# Nanobody substitutions against a Pam3 gp18-like baseplate plug protein

The starting design was a 124-residue nanobody (VHH) directed at a cyanophage baseplate Pam3 plug gp18 domain-containing protein from Alcaligenaceae. The target sequence may represent just one domain of that protein.

Target: MIEITLKAGSANAHQRFTQRLGDNLLEFRVNYLAYQEVPLWVLDIYRDGAPVALGLGLNSGAVMTEGYNLPDDIGRLIFVGAEATLDNLGKDNHLVWLPA

Starting nanobody: QVQLQESGGGLVQAGESLRLSCAASGGTLSTYNVGWFRQAPGKEREFVASIIWDDGFTYAMDFVKGRFTISRDNSKNTLYLQMNSLKPEDTAVYYCAAREGRVITAGSSDVDYWGQGTQVTVSS

All structures here were computed models, and all binding outcomes were predictions drawn from them, with nothing measured. Residues are numbered sequentially along each chain, without an antibody numbering scheme.

The nanobody bound in the model through CDR2 and CDR3. CDR2 lay mainly against the target's strands: I52 packed on target I78, F57 on target M1, I78, V96 and L98, and Y59 on target V80, G81 and H94. Binder D55 formed a salt bridge with target R76 and rested on target L98.

CDR3 engaged the target's loops. R102 hydrogen-bonded to the backbone of target S60, V103 paired backbone to backbone with target G61, and both packed on that glycine. T105 sat against target S60 and V80 and hydrogen-bonded to the backbone of target G81, on which A106 also packed. The backbone of G107 hydrogen-bonded to target S60 and G81.

Each mutant was built on the current lead, initially this design, and compared with it. Substitutions always refer to the binder.

## 1. G107->S

G107->S in CDR3 was predicted to destabilize the complex greatly. The glycine had bridged target S60 and G81 through its backbone, whereas the serine mutant had no reliable pose. Glycine needs little room and can adopt backbone angles that other residues resist, and either property may have mattered here.

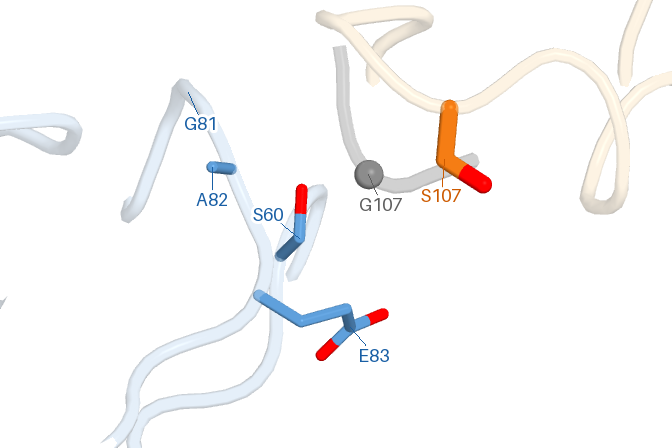
G107->S near target S60, G81, A82 and E83, with the old side chain in gray, the new one in orange and target residues in blue. Each close-up shows one of several predicted models, with close polar atoms joined by dashes; the text counts only contacts that most of the models share.

## 2. F57->V

With F57->V in CDR2, the nanobody was expected to be a far weaker binder. The phenyl ring had covered a hydrophobic patch formed by target M1, I78, V96 and L98. No dependable pose emerged with valine, which is also hydrophobic but was probably too short to span that surface.

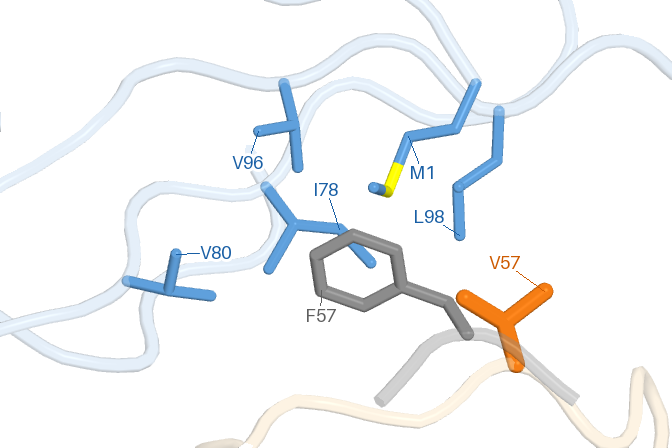
F57->V with target M1, I78, V80, V96 and L98.

## 3. G107->M

A large predicted loss of stability followed G107->M. The model could not place this mutant with confidence, leaving no sign of the glycine's hydrogen bonds to target S60 and G81. A long, flexible side chain did no better than a small polar one, suggesting that the difficulty lay in having a side chain at all.

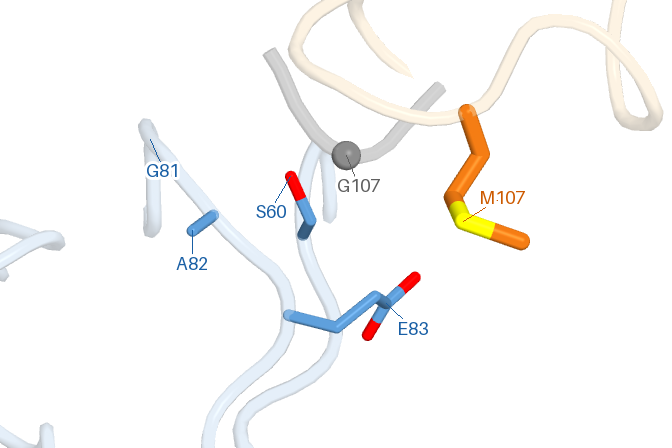
G107->M with target S60, G81, A82 and E83.

## 4. T105->I

T105->I in CDR3 was expected to give a much weaker binder. Threonine had packed between target S60 and V80 while hydrogen-bonding to the backbone of target G81. Isoleucine keeps the branched shape but is larger and has no hydroxyl. The pose became uncertain, plausibly because the site needed a compact, partly polar residue.

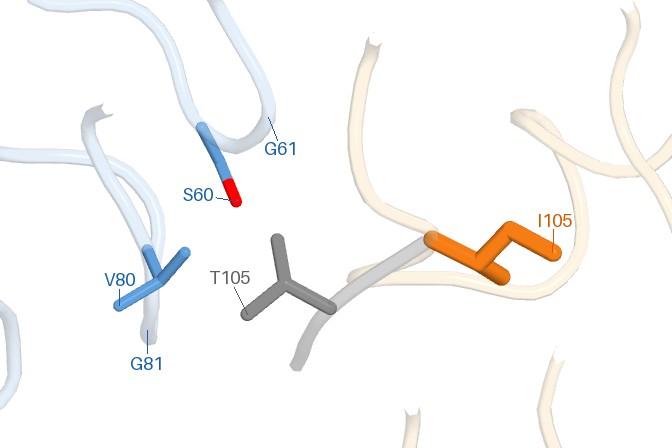
T105->I overlaid on the lead's pose, with target S60, G61, V80 and G81.

## 5. T105->W

The T105->W mutant was predicted to form a far less stable complex, and it had no reliable pose. An indole ring would struggle to fit where threonine had nestled against target S60, V80 and G81. As with isoleucine, extra hydrophobic bulk seemed a poor exchange for a snug fit and a hydroxyl.

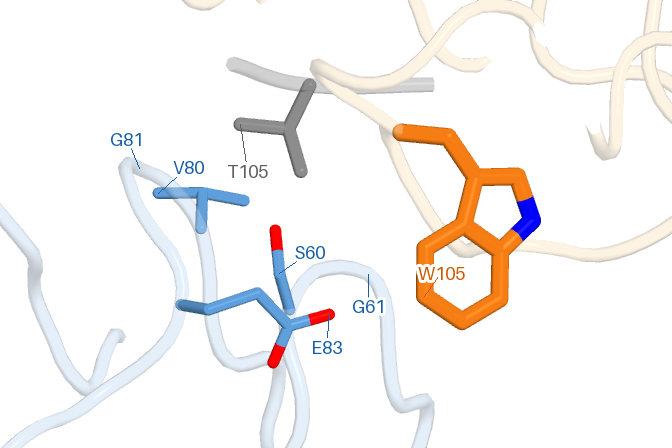
T105->W overlaid on the lead's pose, with target S60, G61, V80, G81 and E83.

## 6. I52->S/V103->I

Together, I52->S in CDR2 and V103->I in CDR3 were predicted to destabilize the complex. I52 had packed on target I78 and V103 had paired with target G61, but the mutant could not be placed confidently. Serine may have given up hydrophobic contact, or isoleucine may have crowded the backbone pairing; the effects could not be separated. The starting design remained the current lead.

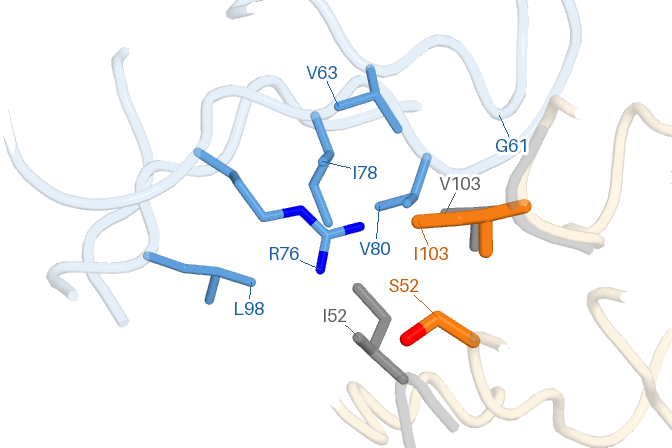
I52->S/V103->I with target G61, V63, R76, I78, V80 and L98.

## 7. A106->S

A106->S in CDR3 was predicted to stabilize the complex. Alanine had only packed on target G81, whereas serine hydrogen-bonded to the backbone of target G81 and A82. Adding a hydroxyl with very little bulk probably suited this exposed stretch of main chain. The mutant became the current lead.

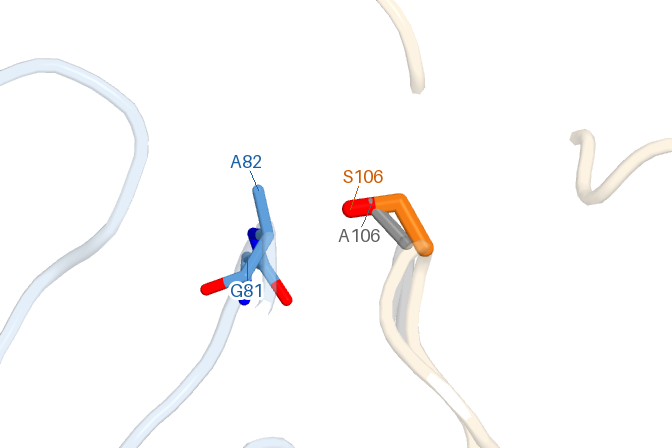
A106->S with target G81 and A82.

## 8. F57->Y

F57->Y was expected to make a stronger binder. Tyrosine kept the ring's packing on target M1, I78, V96 and L98. It lost a contact that phenylalanine made with target V80 in the current lead, while binder I52 gained one with target L98. No hydrogen bond appeared for the new hydroxyl, so a subtle repacking was only a tentative explanation. Y57 was carried forward alongside S106.

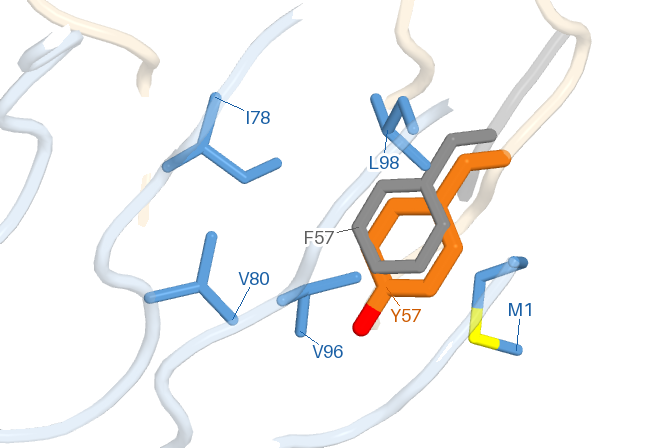
F57->Y with target M1, I78, V80, V96 and L98.

## 9. S106->T/G107->L

The pair S106->T/G107->L was predicted to destabilize the complex severely. These CDR3 neighbors had hydrogen-bonded to target S60, G81 and A82, and no trustworthy pose remained without them. The earlier substitutions at 107 made leucine the likelier cause, although threonine was not tested alone.

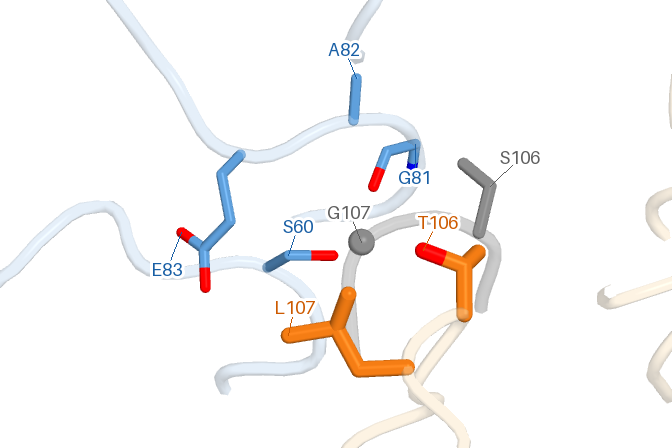
S106->T/G107->L overlaid on the lead's pose, with target S60, G81, A82 and E83.

## 10. G107->S

Applied to the lead carrying Y57 and S106, G107->S was again expected to give a far weaker binder. Serine made no consistent contact with the target, where glycine had bonded to target S60 and G81. Binder S106 also lost its hydrogen bonds to target G81 and A82, which suggested that the glycine helped position its neighbor.

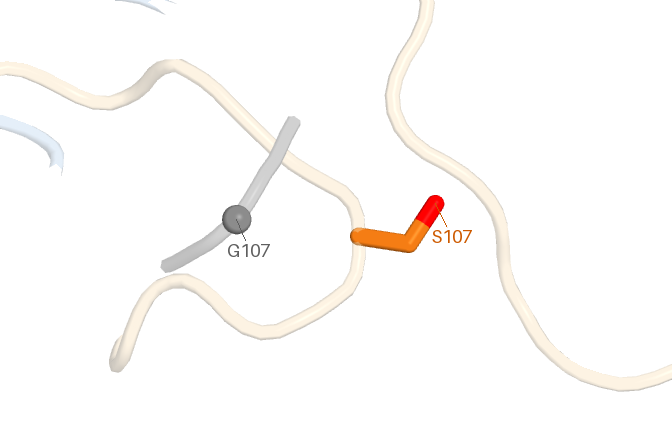
G107->S with the lead overlaid on the mutant's pose and no target residue near enough to draw.

## 11. G101->R

For G101->R in CDR3, the prediction was a less stable complex. Glycine and arginine each only grazed target V63, so the contacts did not explain the loss. An effect on the shape of the loop was possible.

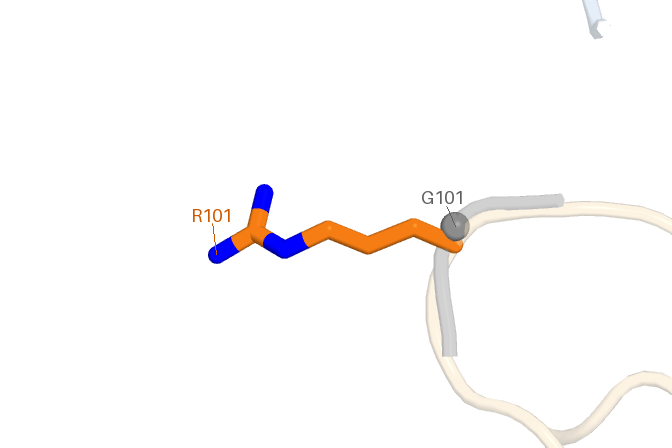
G101->R, with no target residue near enough to draw.

## 12. D55->S/R99->D

Combining D55->S in CDR2 with R99->D in CDR3 was predicted to stabilize the complex. Serine gave up the salt bridge from D55 to target R76 and only brushed target L98, but binder D54 took over the bridge. Binder R99 had made marginal contact with target S60, and D99 had no consistent partner.

The target arginine may have been better served from position 54, though neither substitution could be credited alone. Both joined Y57 and S106 in the current lead.

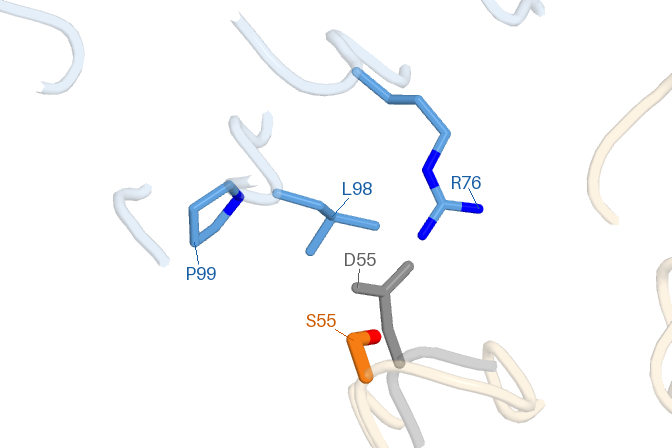
D55->S with target R76, L98 and P99.

## 13. S106->Q

S106->Q left the predicted stability about unchanged. Glutamine kept the hydrogen bond to the backbone of target A82 and lost the one to target G81, while packing on both residues. The added packing may have offset the lost bond, and the position evidently had room for a longer neutral side chain. The current lead kept serine.

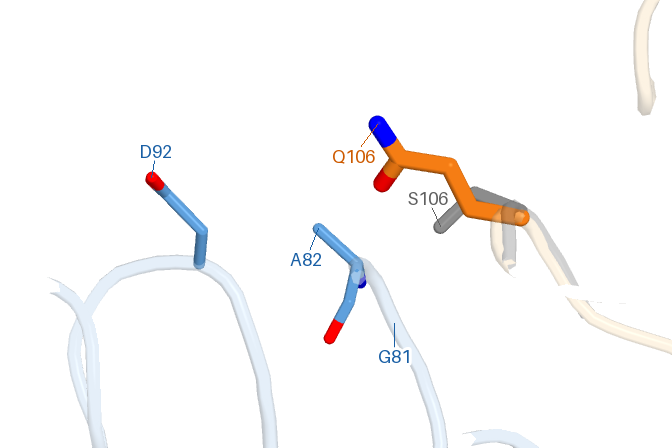
S106->Q with target G81, A82 and D92.

## 14. S106->D

The S106->D mutant was expected to be a weaker binder. Like serine, aspartate packed on target G81 and hydrogen-bonded to the backbone of target G81 and A82, so the contacts offered no explanation. Its charge might have been costly to shield from water, or unwelcome near the acidic target residues E83 and D92.

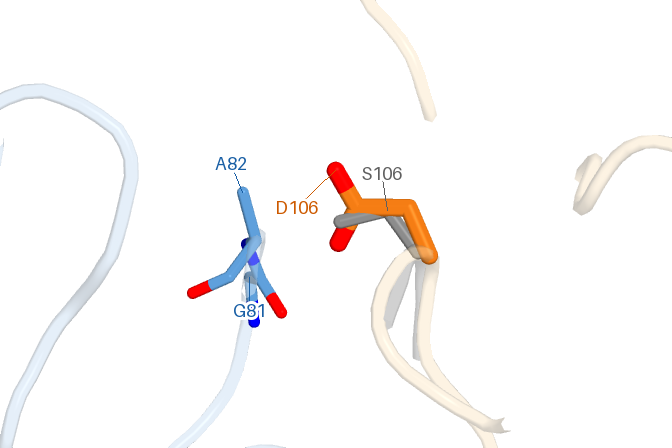
S106->D with target G81 and A82.

## 15. R102->L/S106->M

A sharp drop in predicted stability came with R102->L/S106->M, both in CDR3. R102 had hydrogen-bonded to the backbone of target S60, and S106 to that of target G81 and A82. The mutant had no settled pose. Hydrophobic side chains were probably poor partners for these polar backbone groups, but the share of each was unknown.

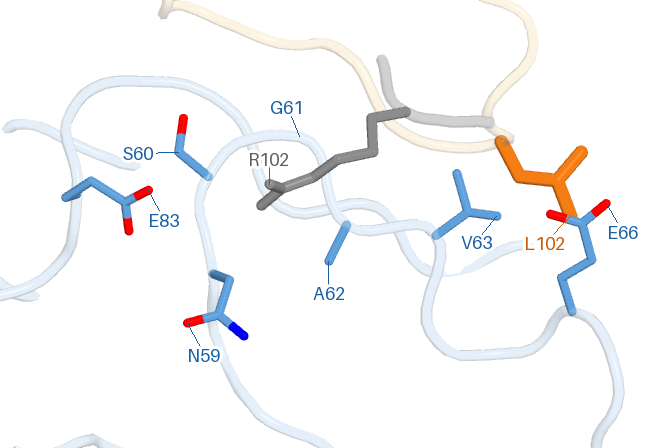
R102->L overlaid on the lead's pose, with target N59, S60, G61, A62, V63, E66 and E83.

## 16. D54->S

D54->S in CDR2 was predicted to destabilize the complex. The salt bridge to target R76 became a hydrogen bond from a neutral serine. With position 55 already serine, neither position offered the arginine a countercharge, which likely accounted for the loss.

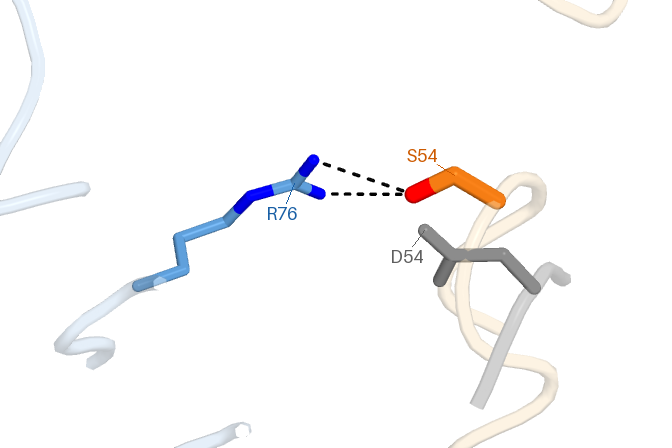
D54->S with target R76.

## 17. Y59->R/S106->R

With Y59->R in CDR2 and S106->R in CDR3, a much weaker binder was expected. Y59 had packed on target V80, G81 and H94, and S106 had bonded to the adjoining target backbone. No convincing pose was found. Losing the flat ring, or crowding long cationic side chains around target G81, could each have contributed.

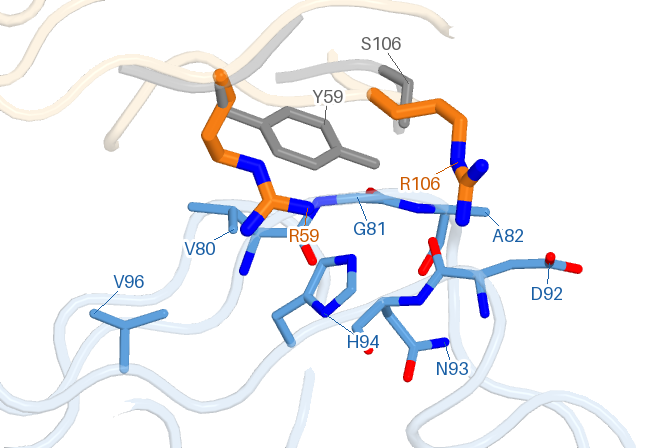
Y59->R/S106->R overlaid on the lead's pose, with target V80, G81, A82, D92, N93, H94 and V96.

## 18. S55->F/Y57->V

S55->F/Y57->V in CDR2 was predicted to make the complex far less stable, and its pose was uncertain. S55 had only skimmed target L98, while Y57 had covered target M1, I78, V96 and L98. Valine at 57 had already produced a large loss alone, and a ring at 55 apparently could not compensate.

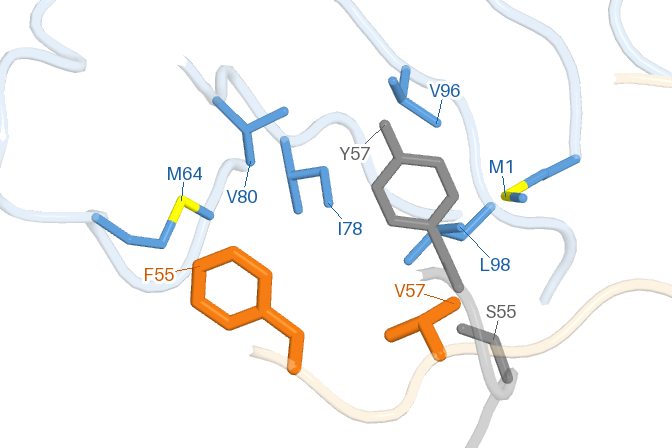
S55->F/Y57->V with target M1, M64, I78, V80, V96 and L98.

## 19. S108->T

S108->T in CDR3 was expected to bind about as well as the current lead. Both residues made only glancing contact with target S60, so the extra methyl group probably had little to gain or disturb. The substitution was not kept.

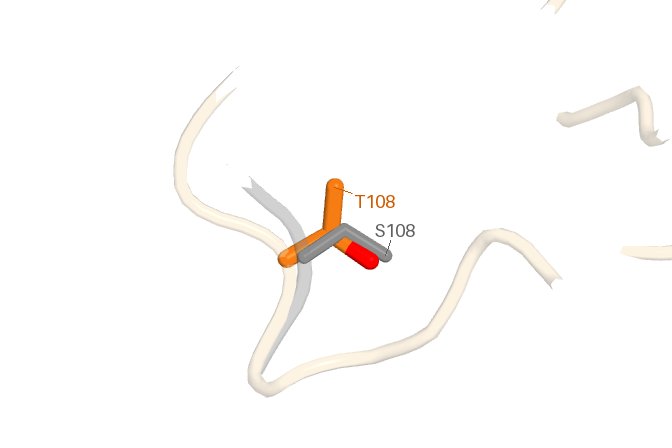
S108->T, with no target residue near enough to draw.

## The best design

The best design was mutant 12, carrying D55->S/F57->Y/R99->D/A106->S relative to the start. It had a confidently modeled interface and was expected to be a far stronger binder than the starting nanobody.

Final nanobody: QVQLQESGGGLVQAGESLRLSCAASGGTLSTYNVGWFRQAPGKEREFVASIIWDSGYTYAMDFVKGRFTISRDNSKNTLYLQMNSLKPEDTAVYYCAADEGRVITSGSSDVDYWGQGTQVTVSS

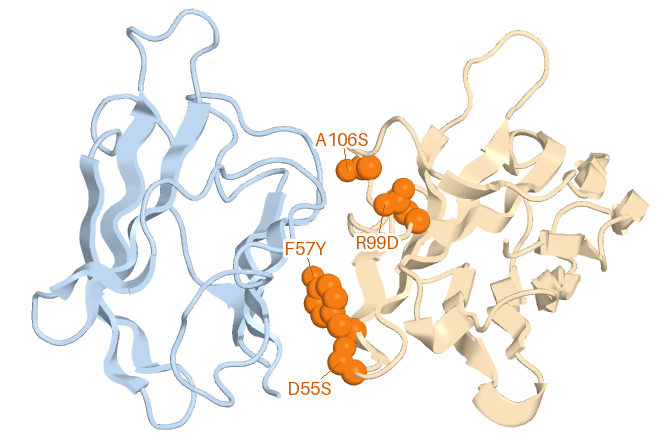
The final complex, with the target in pale blue, the binder in pale orange and side chains that differ from the start as orange spheres.

## What this target wants from a binder

On the target's strands, the predictions favored an aromatic ring at binder position 57 to cover target M1, I78, V96 and L98, with tyrosine ahead of phenylalanine and valine far behind. Binder I52 and Y59 extended this packing, although they were changed only in double mutants. Target R76 was best matched by an acidic residue, supplied by binder D54 in the design carrying S55 and D99.

At the target's loops, the predictions favored close hydrogen bonding to the backbone. That meant glycine at binder position 107, a compact, polar threonine at 105, and a neutral polar residue at 106, either serine or glutamine. Binder R102 and V103 held target S60 and G61, though their separate contributions were not isolated. Binder position 108 accepted serine or threonine.

The predictions argued most strongly against adding a side chain at binder position 107, placing hydrophobic bulk at 105 or shrinking the ring at 57 to valine. They also disfavored aspartate at 106, arginine in place of G101, and leaving target R76 without an acidic partner.